Recognition of a methyltransferase surface by a nanobody

The surface covered by the nanobody lay across two helical stretches of ribosomal RNA large subunit methyltransferase H from Epsilonproteobacteria and extended onto nearby loops and strands. It offered aliphatic side chains interspersed with polar and charged groups. All structures and binding outcomes described here were computed predictions, and none was measured experimentally.

Target sequence: MQINIYSIAKKDAKYQALLEELCMQCKQFGVEIKILNLLPQAVLKAQKISSAKAQQSYTQTFLPYIALPTALNLILHPTGHNYDSQSFAKLIESQHIVQFFIGGAFGFEESFVRLGKSVSLSAMTFNHKIAKLVLCEQIYRALSILHSHPYHK

Starting nanobody sequence: QVQLVESGGGMVQPGGSLRLSCAASGFTISRYVNSWVRRAPGKGPEWVSTIFSDDSTTYYADSVKGRFTISRDNAKNTLYLQMNSLKPEDTALYYCARFPDTEDDDDPFAYWGQGTQVTVSS

Residues were numbered sequentially along each chain, without an antibody numbering scheme. In the starting complex, binder W47, T50 and Y59 gathered around target L63, while binder V33, F52 and F99 met target L115. Every mutant was made from the best nanobody so far, called the reference.

The V33W+F99I+P100I mutant was predicted to be strongly detrimental. In the reference, V33 of CDR1 and F99 of CDR3 shared target L115, F99 also reached target I66 and A67, and P100 made only glancing contact. The mutant could not be placed reliably. Reshaping this nonpolar cluster may have spoiled its fit, but no single mutation could be blamed.

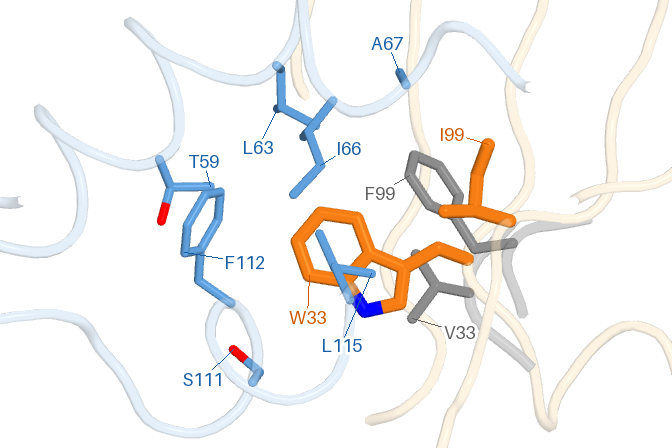
F99I and V33W near target L63, I66, A67 and L115, with old side chains gray, new ones orange and target residues blue. Only one of the repeated predictions is pictured each time, with dashes for its possible hydrogen bonds; a bond that most other predictions lack is treated as absent in the text.

A110H far outperformed the reference in the prediction. The CDR3 alanine had made no lasting contact, whereas histidine formed a hydrogen bond to the backbone of target I66. Binder T102 also gained one to the backbone of target R114. The longer, polar side chain probably anchored the loop where a methyl group could not. This mutant became the reference.

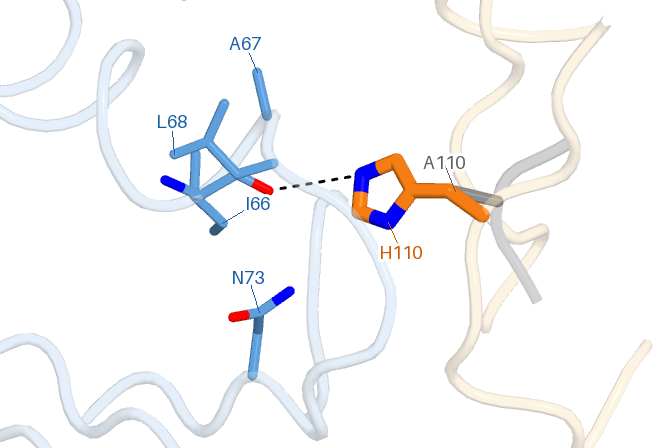
A110H beside target I66, A67, L68 and N73.

By the model's reckoning, P100E was a far weaker binder than the reference. The CDR3 proline had no steady partner, and glutamate only brushed target R114, forming no salt bridge. These contacts did not explain so large a loss.

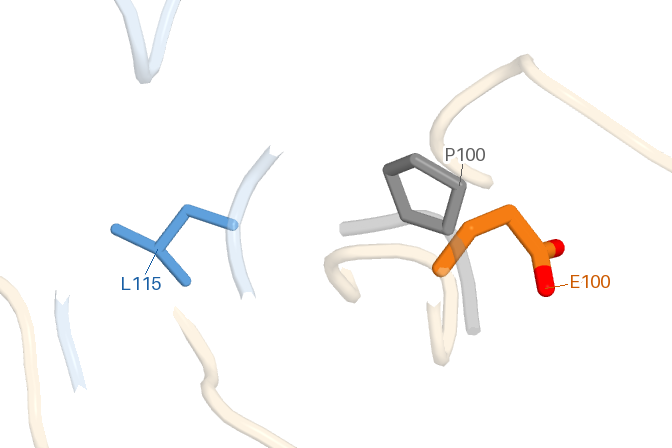
P100E near target L115.

For F52Y+D54E+Y59R, predicted affinity went sharply down. Within CDR2, Y52 kept target S111 and L115 but lost T59, and E54 gave up the aspartate's salt bridge to target R114. R59 paired with target E109 and still touched L63, but no longer covered T59 or Q60. Binder T102 also lost its hydrogen bond. One new ion pair apparently could not offset these losses.

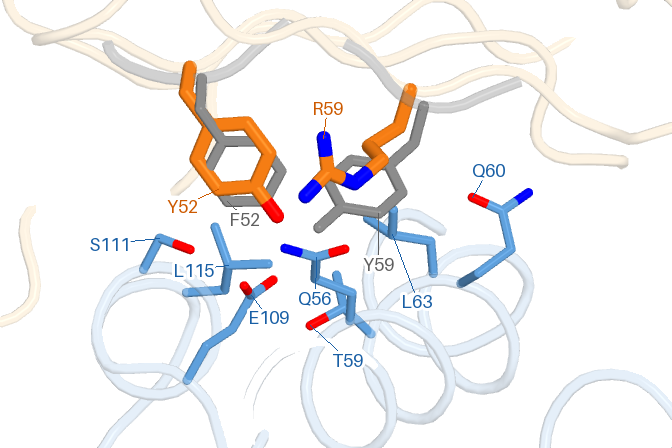
Y59R and F52Y among target T59, Q60, L63, E109, S111 and L115.

The computed verdict on T102S was that it was inconsequential. Serine preserved this CDR3 residue's hydrogen bond to the backbone of target R114, while its packing shifted from target G116 to R114. The threonine methyl group seemed dispensable, and the reference was retained.

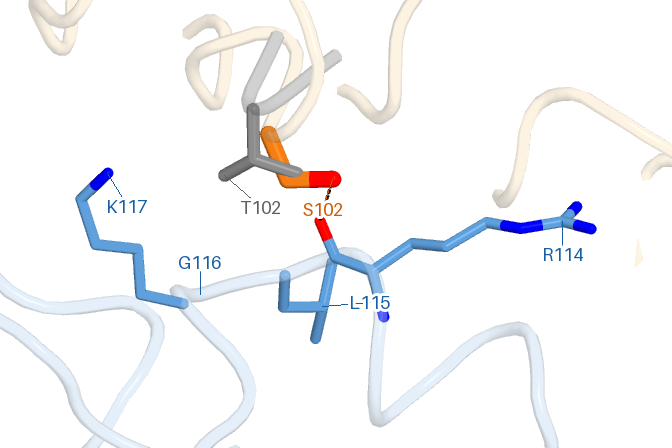
T102S alongside target R114, L115, G116 and K117.

When modelled, F52H+Y59P+D106N fell far short of the reference. The two CDR2 rings had together covered target T59, Q60, L63, S111 and L115, whereas D106 of CDR3 had merely grazed target K117. No dependable binding geometry emerged. Lost ring packing or a backbone distorted by proline could have contributed.

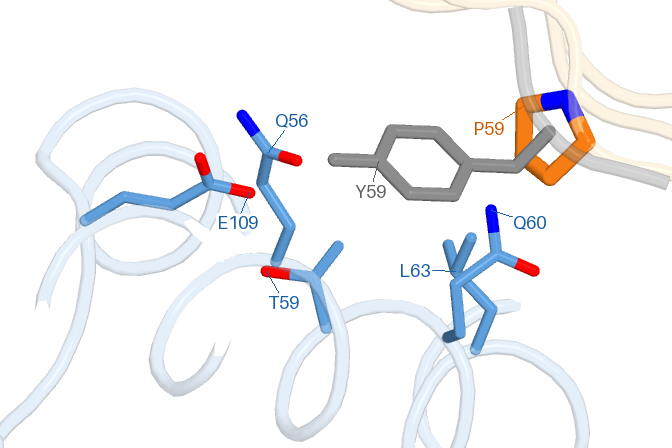
Y59P near target T59, Q60, L63 and E109.

F99W+E103Q was expected to bind less avidly than the reference. Tryptophan met the same target residues as phenylalanine, I66, A67 and L115, and Q103 lost a marginal contact with target R114. Elsewhere, binder T102 gained packing against that arginine, but H110 lost its hydrogen bond and F52 parted from target T59. The larger ring may have displaced its neighbours, although it was not tested alone.

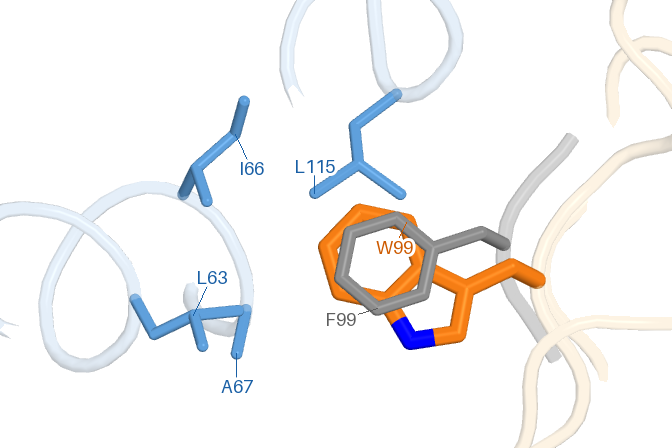
F99W with target L63, I66, A67 and L115.

The model judged F52L+D54S a weaker binder than the reference. Phenylalanine had rested against target T59, S111 and L115, and aspartate had paired with target R114. Both replacements only skimmed target S111. CDR2 thus surrendered packing and a salt bridge together, and their costs could not be separated.

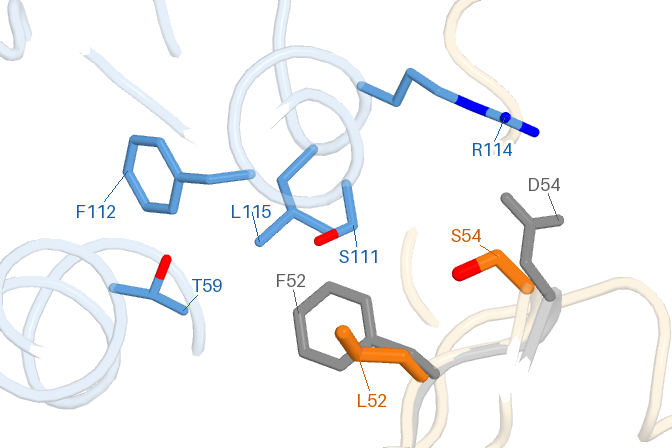
F52L and D54S near target T59, S111, R114 and L115.

With Y59H+F99E+F109Y, computed affinity dropped steeply. Binder Y59 had lain across target T59, Q60 and L63, and F99 against target I66, A67 and L115, while F109 had scarcely reached target T70. The mutant's placement was uncertain. A carboxylate would plausibly be costly in the nonpolar surroundings of binder position 99, but the other mutations may also have mattered.

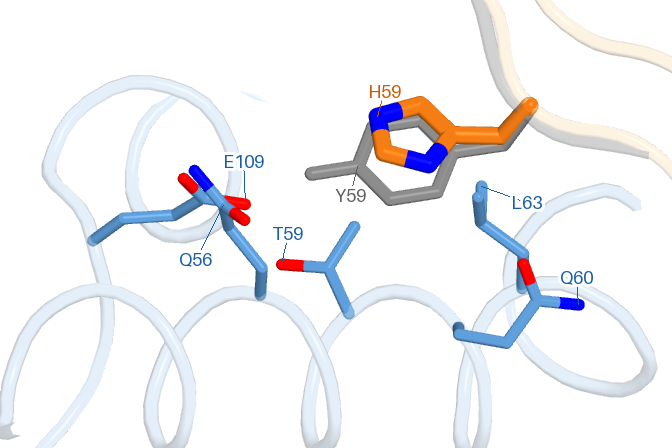
Y59H, laid onto the earlier design's pose, near target T59, Q60, L63 and E109.

F52S was rated highly detrimental in the prediction. Serine kept none of the ring's contacts with target T59, S111 and L115, and the salt bridge from binder D54 to target R114 disappeared as well, although binder T102 gained packing there. This single mutation suggested that the phenylalanine both covered the surface and positioned the adjoining part of CDR2.

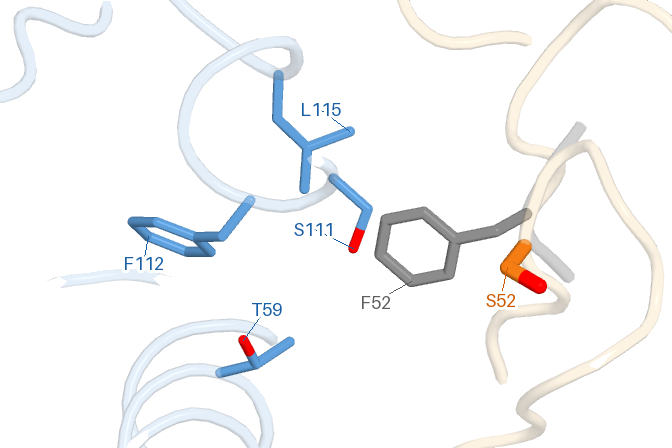
F52S beside target T59, S111, F112 and L115.

Assessed computationally, Y59Q+T102Q underperformed the reference by a wide margin. Tyrosine had supplied helix packing and a hydrogen bond to target E109, and threonine had bonded to the backbone of target R114. Flexible glutamines may have replaced neither well, but without a credible pose the cause remained open.

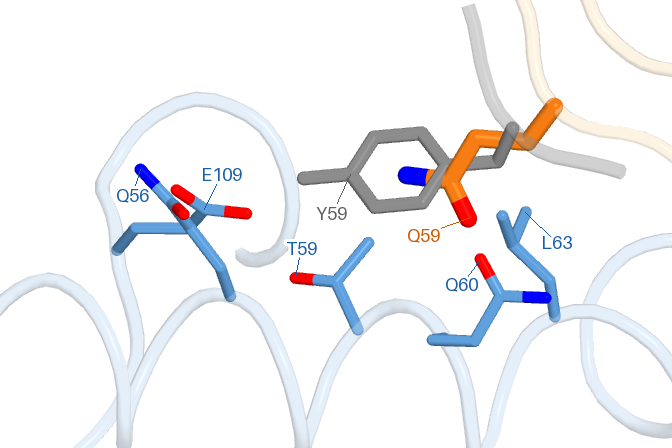
Y59Q near target T59, Q60, L63 and E109.

P100Y+D104L+F109R was expected to bind more avidly than the reference. These CDR3 positions had previously made little or no contact. Now Y100 lay against target L115 and G116, R109 formed a hydrogen bond to target Q95, and L104 lightly touched target R114. That arginine exchanged its salt bridge with binder D54 for one with D101, and binder T102 packed against it and now bonded backbone to backbone. Binder F99 lost target I66. Broader engagement of the loop probably outweighed the losses, and all three mutations were carried forward.

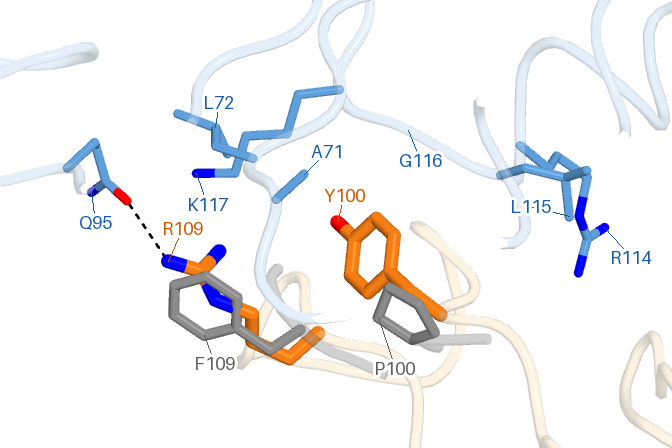
P100Y and F109R among target Q95, R114, L115, G116 and K117.

By the model's estimate, D101N was as good a binder as the reference. The neutral amide lost the CDR3 aspartate's salt bridge and kept only slight contact with target R114. The ion pair seemed to contribute little, perhaps because solvent competed for it. The mutation was not kept.

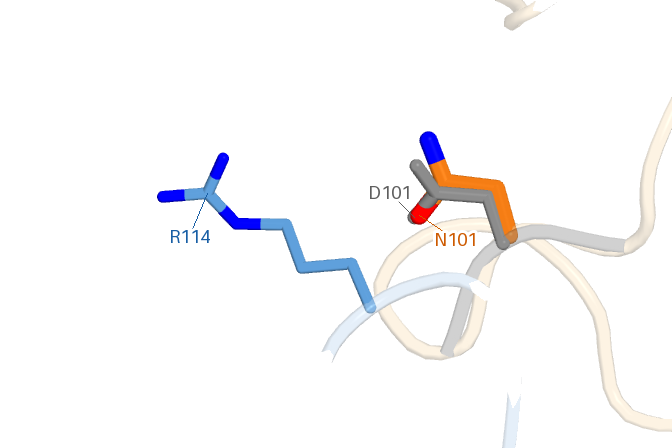
D101N beside target R114.

Predicted affinity stayed flat with Y59F. Phenylalanine retained the packing against target T59, Q60 and L63 but lacked the hydroxyl that had bonded to target E109. That bond therefore appeared optional while the ring remained. The reference kept its tyrosine.

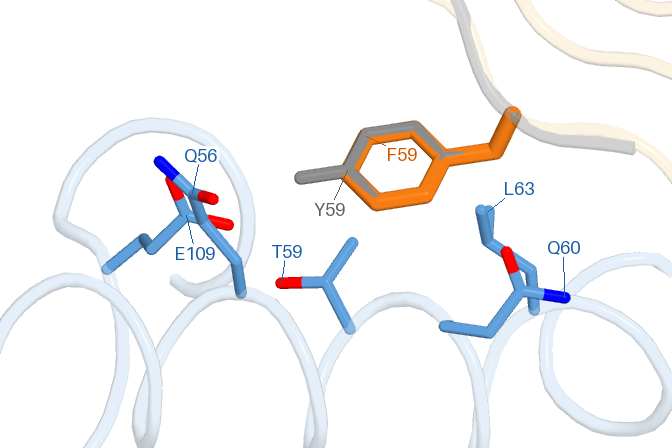
Y59F with target T59, Q60, L63 and E109.

The computed verdict on F99L+T102S was beneficial. Phenylalanine had by then touched target L63, A67 and L115, of which leucine retained only L115. Serine reproduced threonine's packing and backbone hydrogen bond with target R114. The contacts did not account for the gain, although smaller side chains may have eased the fit of CDR3. This mutant became the reference.

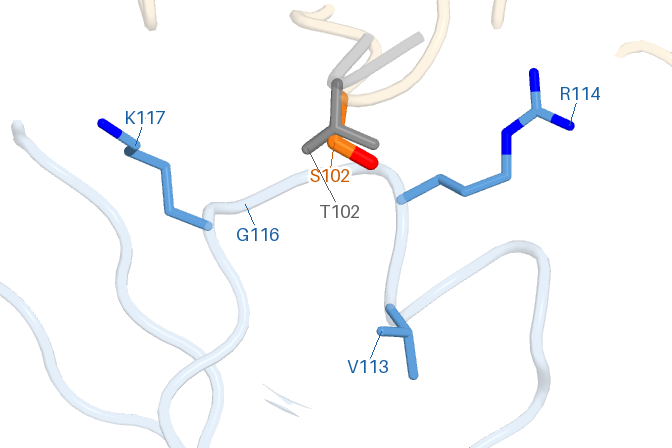
T102S near target V113, R114, G116 and K117.

L99F+E103M performed like the reference in the prediction. The restored ring added target A67 to its contact with L115, while binder H110 lost its packing against that alanine. Methionine still lay against target R114, without glutamate's salt bridge. The effects were either small or offsetting, and neither mutation was kept.

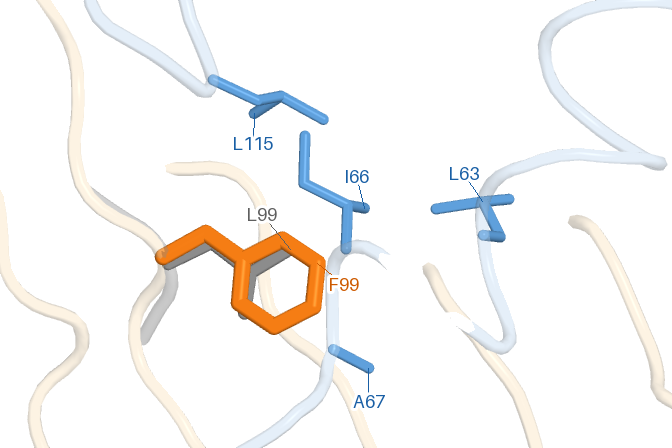
L99F among target L63, I66, A67 and L115.

The best design overall was therefore F99L+P100Y+T102S+D104L+F109R+A110H. It was predicted to bind far better than the starting nanobody, with a confidently modelled interface.

Final nanobody sequence: QVQLVESGGGMVQPGGSLRLSCAASGFTISRYVNSWVRRAPGKGPEWVSTIFSDDSTTYYADSVKGRFTISRDNAKNTLYLQMNSLKPEDTALYYCARLYDSELDDDPRHYWGQGTQVTVSS

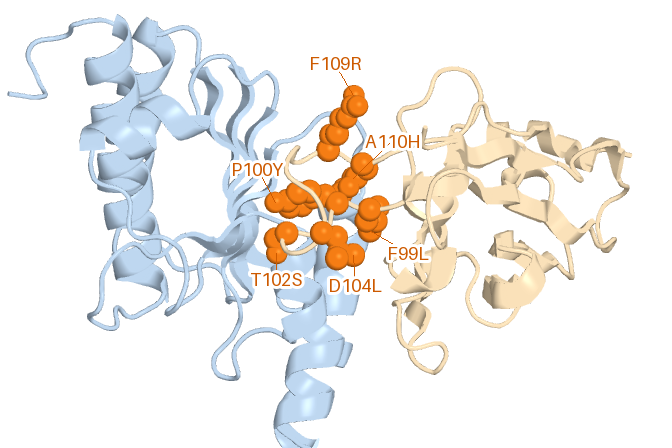
The whole final complex, with the target pale blue, the binder pale orange and side chains that differ from the start as orange spheres.

The predictions favored nonpolar coverage of target L63 and L115, supported by hydrogen bonds to the target backbone. On the binder, framework W47 and T50, which were never varied, shared this coverage with phenylalanine at 52 and either tyrosine or phenylalanine at 59. Histidine at 110, bonded to target I66, gave the clearest individual gain. CDR3 accommodated leucine or phenylalanine at 99 and serine or threonine at 102, while Y100, L104 and R109 were favored only as a tested group. Salt bridges from binder 101 or 103 to target R114 appeared individually expendable.

The predictions argued against serine at binder position 52 and glutamate at 100. Less directly, because the evidence came from combined mutations, they discouraged other replacements of F52, loss of the six-membered ring at 59, tryptophan at 33, and tryptophan, isoleucine or glutamate at 99.